Student: The target is the restriction endonuclease type IV Mrr domain-containing protein. Its sequence, numbered from 1: MENISLIKNSKRIKQSMDFTSVQNRAIHPSDIDGILEFDDKYLFIIEMKFFGTNIPTGQKLVLQRIIDAWQETKRIGAIFKVEHKFTDDNIDVPLNLCFVTKIYSNKKWTKIKPQPFVKYLNRVGKKHKIYKCKF
The starting nanobody, numbered straight along its chain: EVQLVESGGGLVQAGGSLRLSCAASGSISNSNAMRWYRQAPGKQRELVASIYSDGSTDYVDSVKGRFTISRDNAENTLYLQMNSLKPEDTAVYYCWDPRNFFDLGDYWGQGTQVTVSS

Modelled complex:
Amino acid sequence: MENISLIKNSKRIKQSMDFTSVQNRAIHPSDIDGILEFDDKYLFIIEMKFFGTNIPTGQKLVLQRIIDAWQETKRIGAIFKVEHKFTDDNIDVPLNLCFVTKIYSNKKWTKIKPQPFVKYLNRVGKKHKIYKCKF
Amino acid sequence: EVQLVESGGGLVQAGGSLRLSCAASGSISNSNAMRWYRQAPGKQRELVASIYSDGSTDYVDSVKGRFTISRDNAENTLYLQMNSLKPEDTAVYYCWDPRNFFDLGDYWGQGTQVTVSS
């Protein structure tokens, strides 16, 4: 099944955020690699890392707080840690070549046997009848 | 994988009451929602009730005012108090724990049979 790229303006994607003016000794902006929200019921944060790399502690805590707050509103949320082995850091990494390796939900990280992320995501969508969660 | 064992079902006359229990493995204190489902013969499994970590509850319209969902985090147990039972409540009842949401295996228990005679 072919995936359609959602990158509409590749030239603008190469612009980096310069947060120098929005930082101090205690704080600076964090980013989220990707996010999927379905029907005001499901929120999936995607955090992509090179294989074997950890999410920095500060960012990890922020993402956990977002998911925990989402779930207090009678909803389901998760952080998917996805990993890839592309050593060239100048290329775009397609998600269909990533493997999900850890999942955070219900205030707990669970390590799983690495498996193709898009296939895993499709199975979650099918199992729970999240009809827009099909790729 | 969270193990779930349902009990408390039985045969009861219409208008009667039953209390269902669901013993869950591990601590349920971090389960942000727990639920009861039921499956009548020849029908799909349907949601009956939900209870959330803040204590709030939701029910399908057909059981509102008759059924009460509750949880005991110290005993890792979910309950369904069923009053004013009707023949259409006849089904196998299953509990559900969100800790199994992202586990792609089949984690439904055996359920507990509720049969309501007229």

Tutor: Every structure and every effect we discuss was worked out by computer from modelled interfaces; none was measured in an experiment.

Student: The first mutant is Tyr52→Phe. Tyr52 sits in CDR2 of the binder and packs against the target's Lys74. Is this replacement predicted to be bad news for binding?

Tutor: Yes, predicted binding suffers, by a plain margin, so the starting design remains the parent. Phe52 still packs against Lys74, so the listed contacts don't explain the drop. The one chemical difference is the missing hydroxyl, and losing that polar group may be the cost.

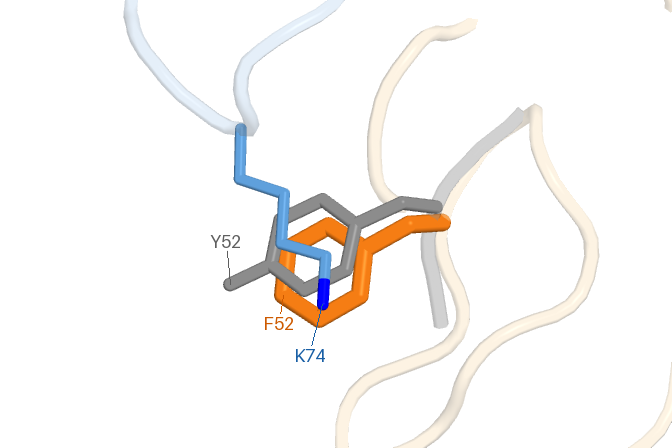
Tyr52→Phe in the binder beside the target's Lys74, with the old side chain in gray, the new one in orange and the target in blue. Throughout, dashed lines are the polar contacts of just the one model drawn; the description keeps to bonds found in a majority of the models.

Student: Now CDR3, with Phe102→Met. In the parent, Phe102 packs on the target's Phe44, Ile76, Ala78, Phe80, Ile103, Ser105 and Val124, and its backbone hydrogen-bonds to Tyr120. Is predicted binding better after Phe102→Met, or not?

Tutor: Not. It's predicted to be much worse, and the parent stays as it is. The model can't place Met102 reliably, so its new contacts can't be read. Met is greasy too, but it has no aromatic ring, and that ring probably matters among so many nonpolar neighbors.

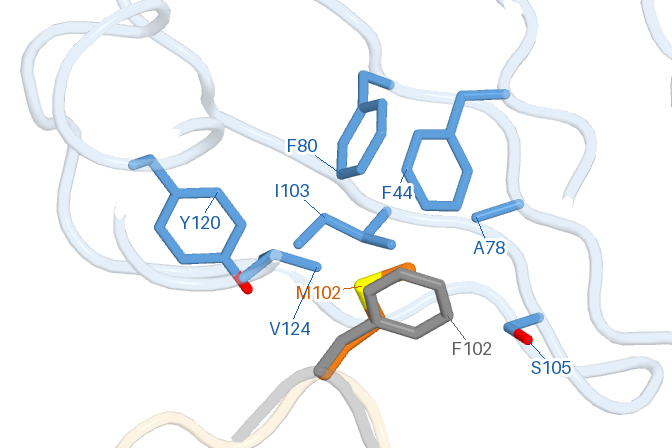
Phe102→Met in the binder, with the target's Phe44, Ala78, Phe80, Ile103, Ser105, Tyr120 and Val124.

Student: Next door there's a double mutant, Phe101→Leu/Asp103→Tyr. Phe101 packs on the target's Tyr42, Ile76 and His128, and its backbone hydrogen-bonds to His128. Asp103 uses its backbone to hydrogen-bond to Lys127. Would this pair be a predicted gain or a loss for binding to the target?

Tutor: A loss, and a large one by prediction. The parent is unchanged. Neither new side chain settles into a dependable position. Leu101 gives up an aromatic ring that faced Tyr42 and His128, which may hurt, but the two replacements came together, so the loss can't be assigned to either.

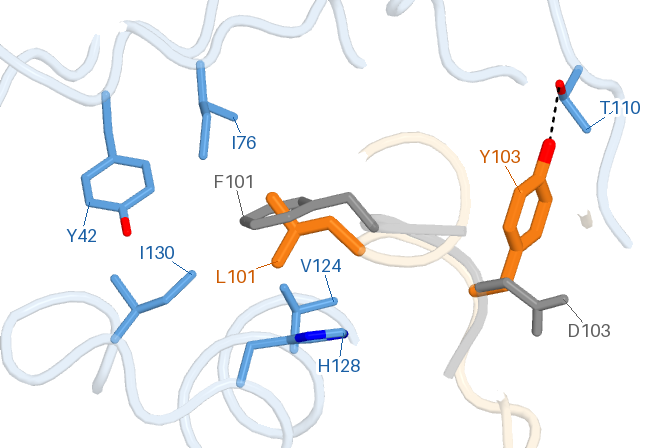
Phe101→Leu/Asp103→Tyr in the binder, near the target's Tyr42, Ile76 and His128.

Student: Back to CDR2, with Tyr52→Asp/Ser56→Leu. Both old residues meet the target's Lys74: Tyr52 packs on it, and Ser56 hydrogen-bonds to it. Does the double replacement make this binder stickier to the target, as modelled?

Tutor: No, it's predicted to be less sticky, by a plain margin, and we keep the same parent. The poses of Asp52 and Leu56 are too uncertain to name new contacts. Asp brings a negative charge near a positive Lys, yet the pair loses an aromatic surface and a side chain able to hydrogen-bond. That exchange may explain the result, though not which replacement matters more.

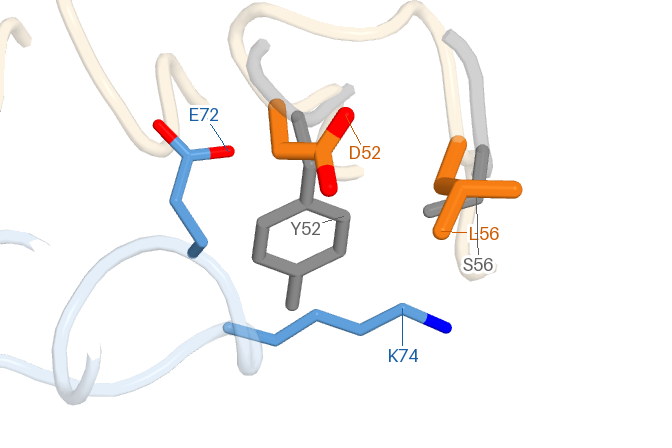
Tyr52→Asp/Ser56→Leu in the binder, laid onto the parent's pose near the target's Glu72 and Lys74.

Student: At position 102 again, there's Phe102→Leu. The parent's Phe102 is still packed among Phe44, Ile76, Ala78, Phe80, Ile103, Ser105 and Val124 of the target, with its backbone bonded to Tyr120. Could Leu give the binder a tighter predicted hold?

Tutor: No, the predicted hold is far looser, and the parent stands. Leu102 has no trustworthy placement either. Leu is nonpolar but smaller than Phe and not aromatic, so it probably fills this greasy surface less well.

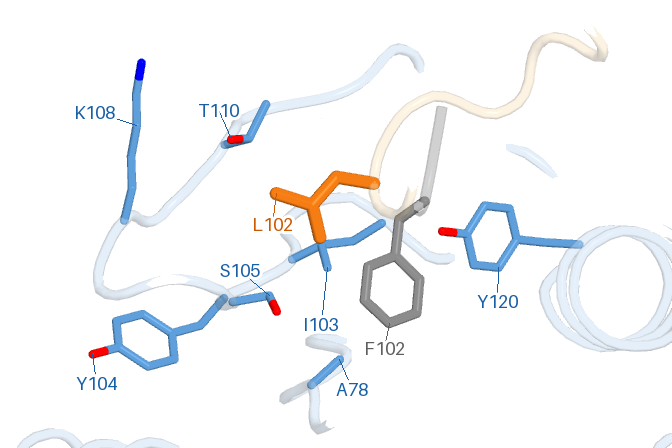
Phe102→Leu in the binder, with the target's Ala78, Ile103, Ser105 and Tyr120 among the residues drawn.

Student: Then Asn100→Leu, also in CDR3. Asn100 only grazes the target's Lys127. Is this replacement predicted to be bad news for binding?

Tutor: No, good news: predicted binding rises by a plain margin. This mutant becomes the parent, so Leu100 is carried forward. Leu100 makes the same glancing contact with Lys127, so the contacts don't account for the gain.

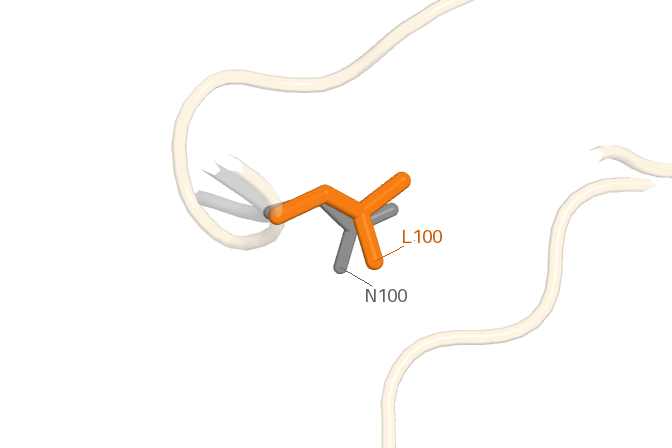
Asn100→Leu in the binder's CDR3, with no target residue close enough to be drawn.

Student: From that parent, take Asn30→Leu/Leu100→Pro. Asn30, in CDR1, packs on the target's Lys107, while Leu100 just grazes Lys127. Is predicted binding better after the pair, or not?

Tutor: Not. It's predicted to be much worse, so Asn30 and Leu100 both stay in the parent. Neither newcomer can be positioned with confidence. Pro stiffens the backbone, and here it would sit right beside Phe101, so a disturbed loop is one possible reason. The pair doesn't show which replacement does the damage.

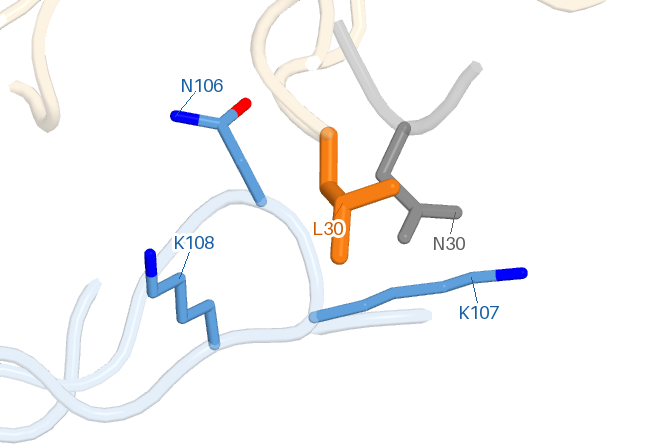
Asn30→Leu in the binder, laid onto the parent's pose near the target's Asn106, Lys107 and Lys108.

Student: Another pair is Tyr52→Trp/Phe101→Leu. Tyr52 packs on the target's Lys74. Phe101 packs on Tyr42, Ile76 and His128 and has a backbone hydrogen bond to His128. Would this be a predicted gain or a loss for binding?

Tutor: A loss, again predicted to be large, and the parent is kept. The model is unsure where both Trp52 and Leu101 go. Leu101 has now appeared in two heavily penalized pairs, which fits a need for an aromatic ring there. It's suggestive only, because Leu101 hasn't been tested alone.

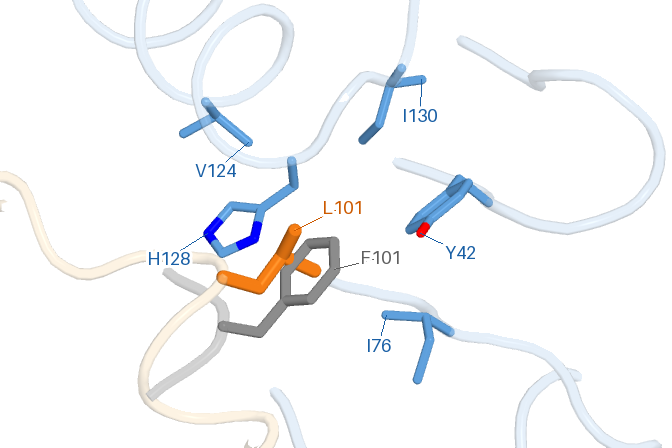
Phe101→Leu in the binder, near the target's Tyr42, Ile76, Val124, His128 and Ile130.

Student: Consider Ser31→Lys/Gly105→Arg. Ser31, in CDR1, lightly touches the target's Asn106. Gly105, in CDR3, makes a backbone hydrogen bond to Lys127. Does this double mutant come out stickier to the target in the model?

Tutor: No, it's predicted to be far less sticky, and the parent doesn't change. Lys31 has no lasting contact with the target. Arg105 only brushes Lys127, the backbone hydrogen bond is gone, and Phe102 no longer packs on Val124. Placing a positive Arg near a positive Lys may add repulsion, but the share owed to Lys31 is unknown.

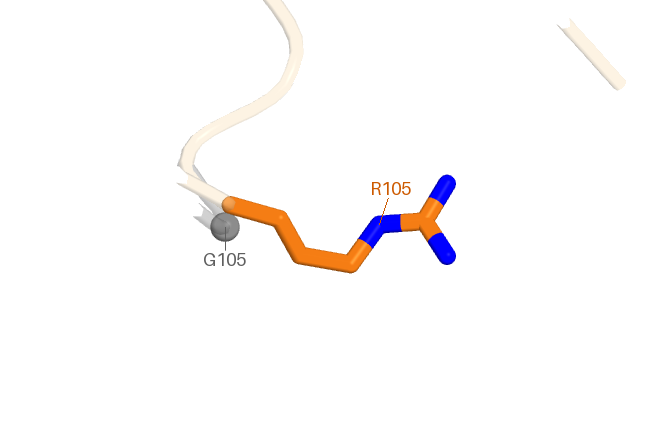
Gly105→Arg in the binder's CDR3, with no target residue close enough to be drawn.

Student: How about Asp54→Thr in CDR2? Asp54 has no lasting contact with the target in the parent. Could Thr give the binder a tighter predicted hold?

Tutor: No, the predicted hold stays about the same. The replacement isn't carried forward, so the parent keeps Asp54. Thr54 lightly touches the target's Glu72, and elsewhere the binder's Asp106 forms a salt bridge with the target's Lys127. Those additions bring no clear predicted benefit, and the contacts don't say why.

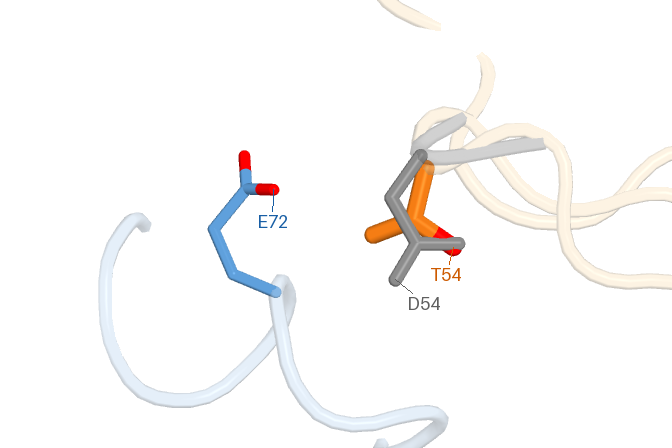
Asp54→Thr in the binder, beside the target's Glu72.

Student: Phe102→Met comes up again, this time in the parent that carries Leu100. Phe102 has the same broad nonpolar packing and the same backbone hydrogen bond to the target's Tyr120. Is it predicted to be bad news for binding in this setting?

Tutor: Yes, predicted binding suffers badly, and Phe102 stays in the parent. As before, Met102 can't be placed dependably. Having Leu100 nearby doesn't rescue it, which again suggests that a flexible, non-aromatic chain is a poor substitute for Phe here.

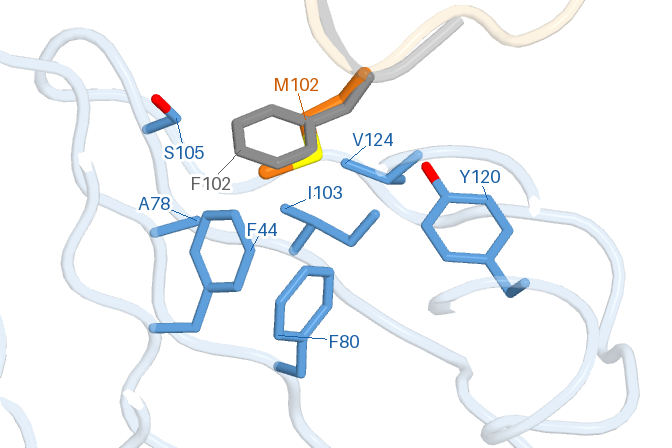
Phe102→Met in the Leu100 parent, with the target's Phe44, Ala78, Phe80, Ile103, Ser105, Tyr120 and Val124.

Student: At the start of this CDR3 stretch is Pro98→Glu. Pro98 makes a backbone hydrogen bond to the target's Asn106. Is predicted binding better after the replacement, or not?

Tutor: Better, yes, by a plain predicted margin. This mutant is the new parent, carrying Glu98 along with Leu100. Glu98 packs on Ile76. Nearby, the binder's Asn32 gains hydrogen bonds to Asn106 through both its backbone and its side chain, and Phe102 also reaches Gly77. Asn30 loses its packing on Lys107. The added polar contacts probably outweigh that loss.

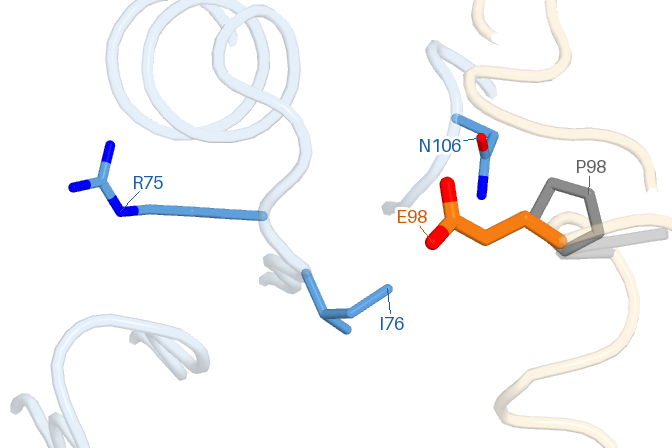
Pro98→Glu in the binder, near the target's Arg75, Ile76 and Asn106.

Student: With that parent, try Phe102→Trp/Leu104→Tyr. Phe102 packs on Phe44, Ile76, Gly77, Ala78, Phe80, Ile103, Ser105 and Val124, with a backbone hydrogen bond to Tyr120. Leu104 packs on Tyr120, Arg123 and Val124. Would the pair be a predicted gain or a loss?

Tutor: A loss, and a large one by prediction, so the parent keeps Phe102 and Leu104. Yet much of the contact survives. Trp102 loses only Gly77 from its packing, keeps the backbone bond to Tyr120 and adds a hydrogen bond to Ser105. Tyr104 packs on Gln115 and Arg123 instead of its old set, and Leu100 gains a backbone hydrogen bond to Lys127. Both new side chains are bulkier, so crowding is possible, but the contacts alone don't explain so large a drop.

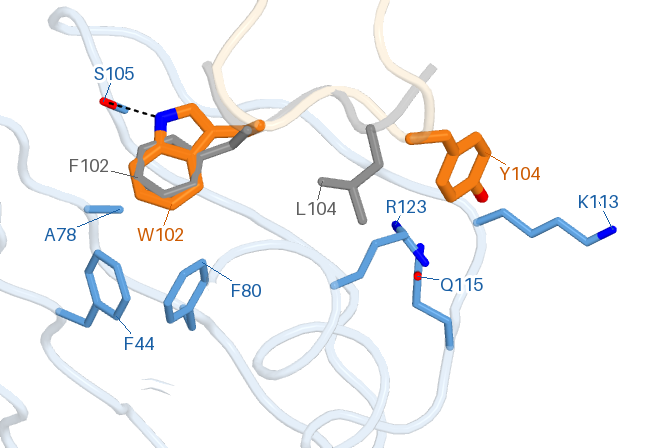
Phe102→Trp/Leu104→Tyr in the binder, with the target's Phe44, Phe80, Ser105, Gln115 and Arg123 among the residues drawn.

Student: Now Asp54→Glu/Leu104→Asp. Asp54 lightly touches the target's Lys74 in this parent, and Leu104 packs on Tyr120, Arg123 and Val124. Does the pair make the binder stickier in the model?

Tutor: No, it's predicted to be far less sticky, and the parent holds. Neither Glu54 nor Asp104 has a clear position. Asp104 swaps a greasy side chain for a charged one next to Val124 and Tyr120, a likely problem, though this pair can't isolate it.

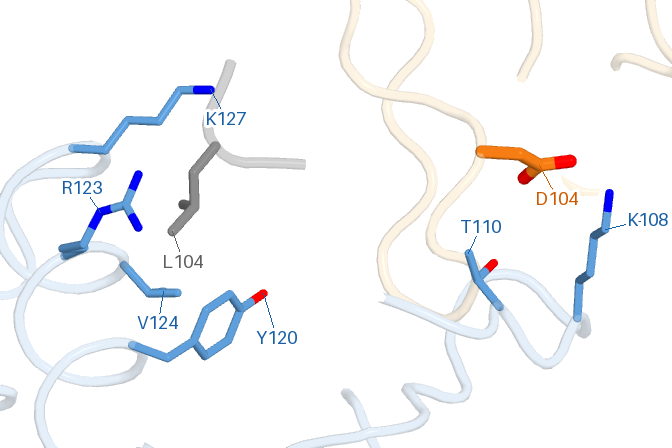
Leu104→Asp in the binder, laid onto the parent's pose near the target's Tyr120, Arg123, Val124 and Lys127.

Student: One replacement puts a charge at the heart of CDR3: Phe102→Glu. The old Phe102 has its wide nonpolar packing, Gly77 included, plus the backbone hydrogen bond to Tyr120. Could Glu give a tighter predicted hold?

Tutor: No, a far looser one is predicted, and the parent keeps Phe102. The model finds no reliable place for Glu102. A negative charge is likely to be unhappy where the target offers Phe44, Ile76, Phe80, Ile103 and Val124.

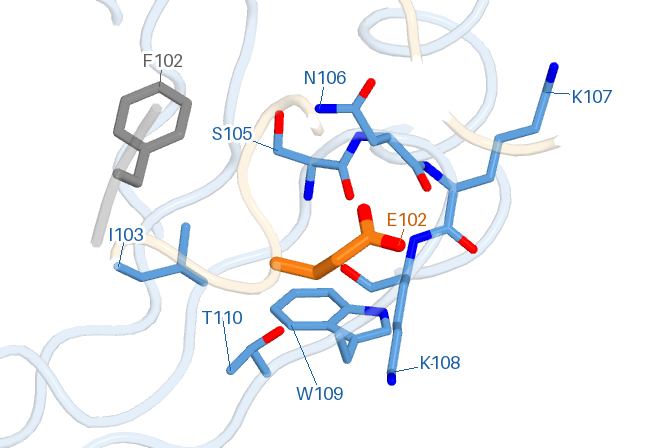
Phe102→Glu in the binder, laid onto the parent's pose near the target's Ile103, Ser105, Asn106 and Lys107.

Student: And Tyr52→Trp/Ser53→Arg, in CDR2? Tyr52 packs on the target's Lys74, while Ser53 has no lasting contact. Is this pair predicted to be bad news for binding?

Tutor: No, good news: predicted binding rises by a plain margin, and both replacements join the parent. Trp52 still packs on Lys74. Arg53 packs on Lys107 even though the two carry like charges. Asn32's side chain now hydrogen-bonds to the backbone of Gln71 and gives up its bond to Asn106. The new reach of Arg53's long side chain may help despite the charges, but the pair doesn't separate its effect from Trp52's.

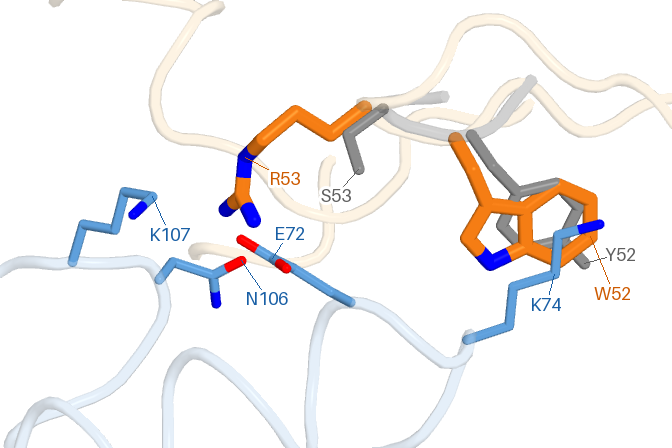
Tyr52→Trp/Ser53→Arg in the binder, near the target's Glu72, Lys74, Asn106 and Lys107.

Student: So which design is the overall best?

Tutor: This last one. It carries Trp52, Arg53, Glu98 and Leu100, and it's predicted to be far better than the starting design. Its sequence: EVQLVESGGGLVQAGGSLRLSCAASGSISNSNAMRWYRQAPGKQRELVASIWRDGSTDYVDSVKGRFTISRDNAENTLYLQMNSLKPEDTAVYYCWDERLFFDLGDYWGQGTQVTVSS

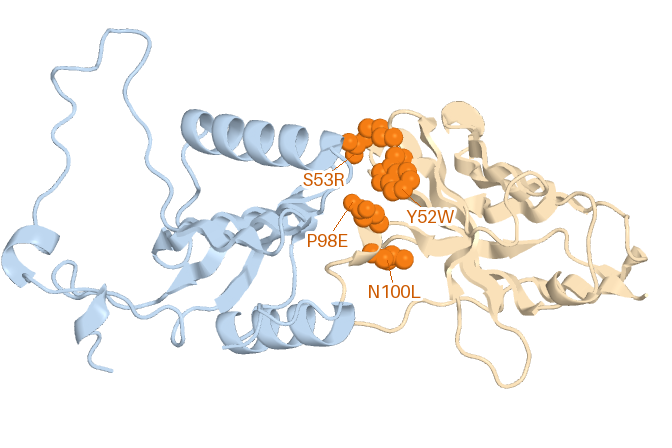
The whole final complex, with the target in pale blue, the binder in pale orange and the side chains that differ from the start as orange spheres.

Student: What does this target want from a binder, then?

Tutor: Above all, the predictions favor Phe at position 102, set among the target's Phe44, Ile76, Ala78, Phe80, Ile103 and Val124. Met, Leu and Glu each fare far worse there alone. Trp does too, though only alongside Tyr104, so being aromatic may not be enough.

Student: And around it?

Tutor: Keep Phe101 against Tyr42, Ile76 and His128, and Leu104 against Tyr120, Arg123 and Val124. Their replacements were tested only in pairs, so that advice is less certain. The same goes for keeping Asp103 and Gly105, whose backbones bond to Lys127. It seems wise to avoid adding a positive charge at 105.

Student: What about the edges?

Tutor: At 98, Glu is favored over Pro, and at 100, Leu over Asn, though the contacts don't explain Leu's benefit. Pro at 100 looks risky, on the evidence of one pair. At 52, facing Lys74, Tyr beats Phe, and Trp does well together with Arg53 but not with Leu101. Keep Ser56, which can hydrogen-bond to Lys74; Leu there fared worse, though only beside Asp52. Asn32 was never replaced, and its polar side chain serves Gln71 in the best design. Position 54 looks tolerant, since Thr changes little. In short, the predictions favor an aromatic, greasy center in CDR3, with polar or long side chains around it that can meet Gln71, Lys74, Asn106 and Lys107.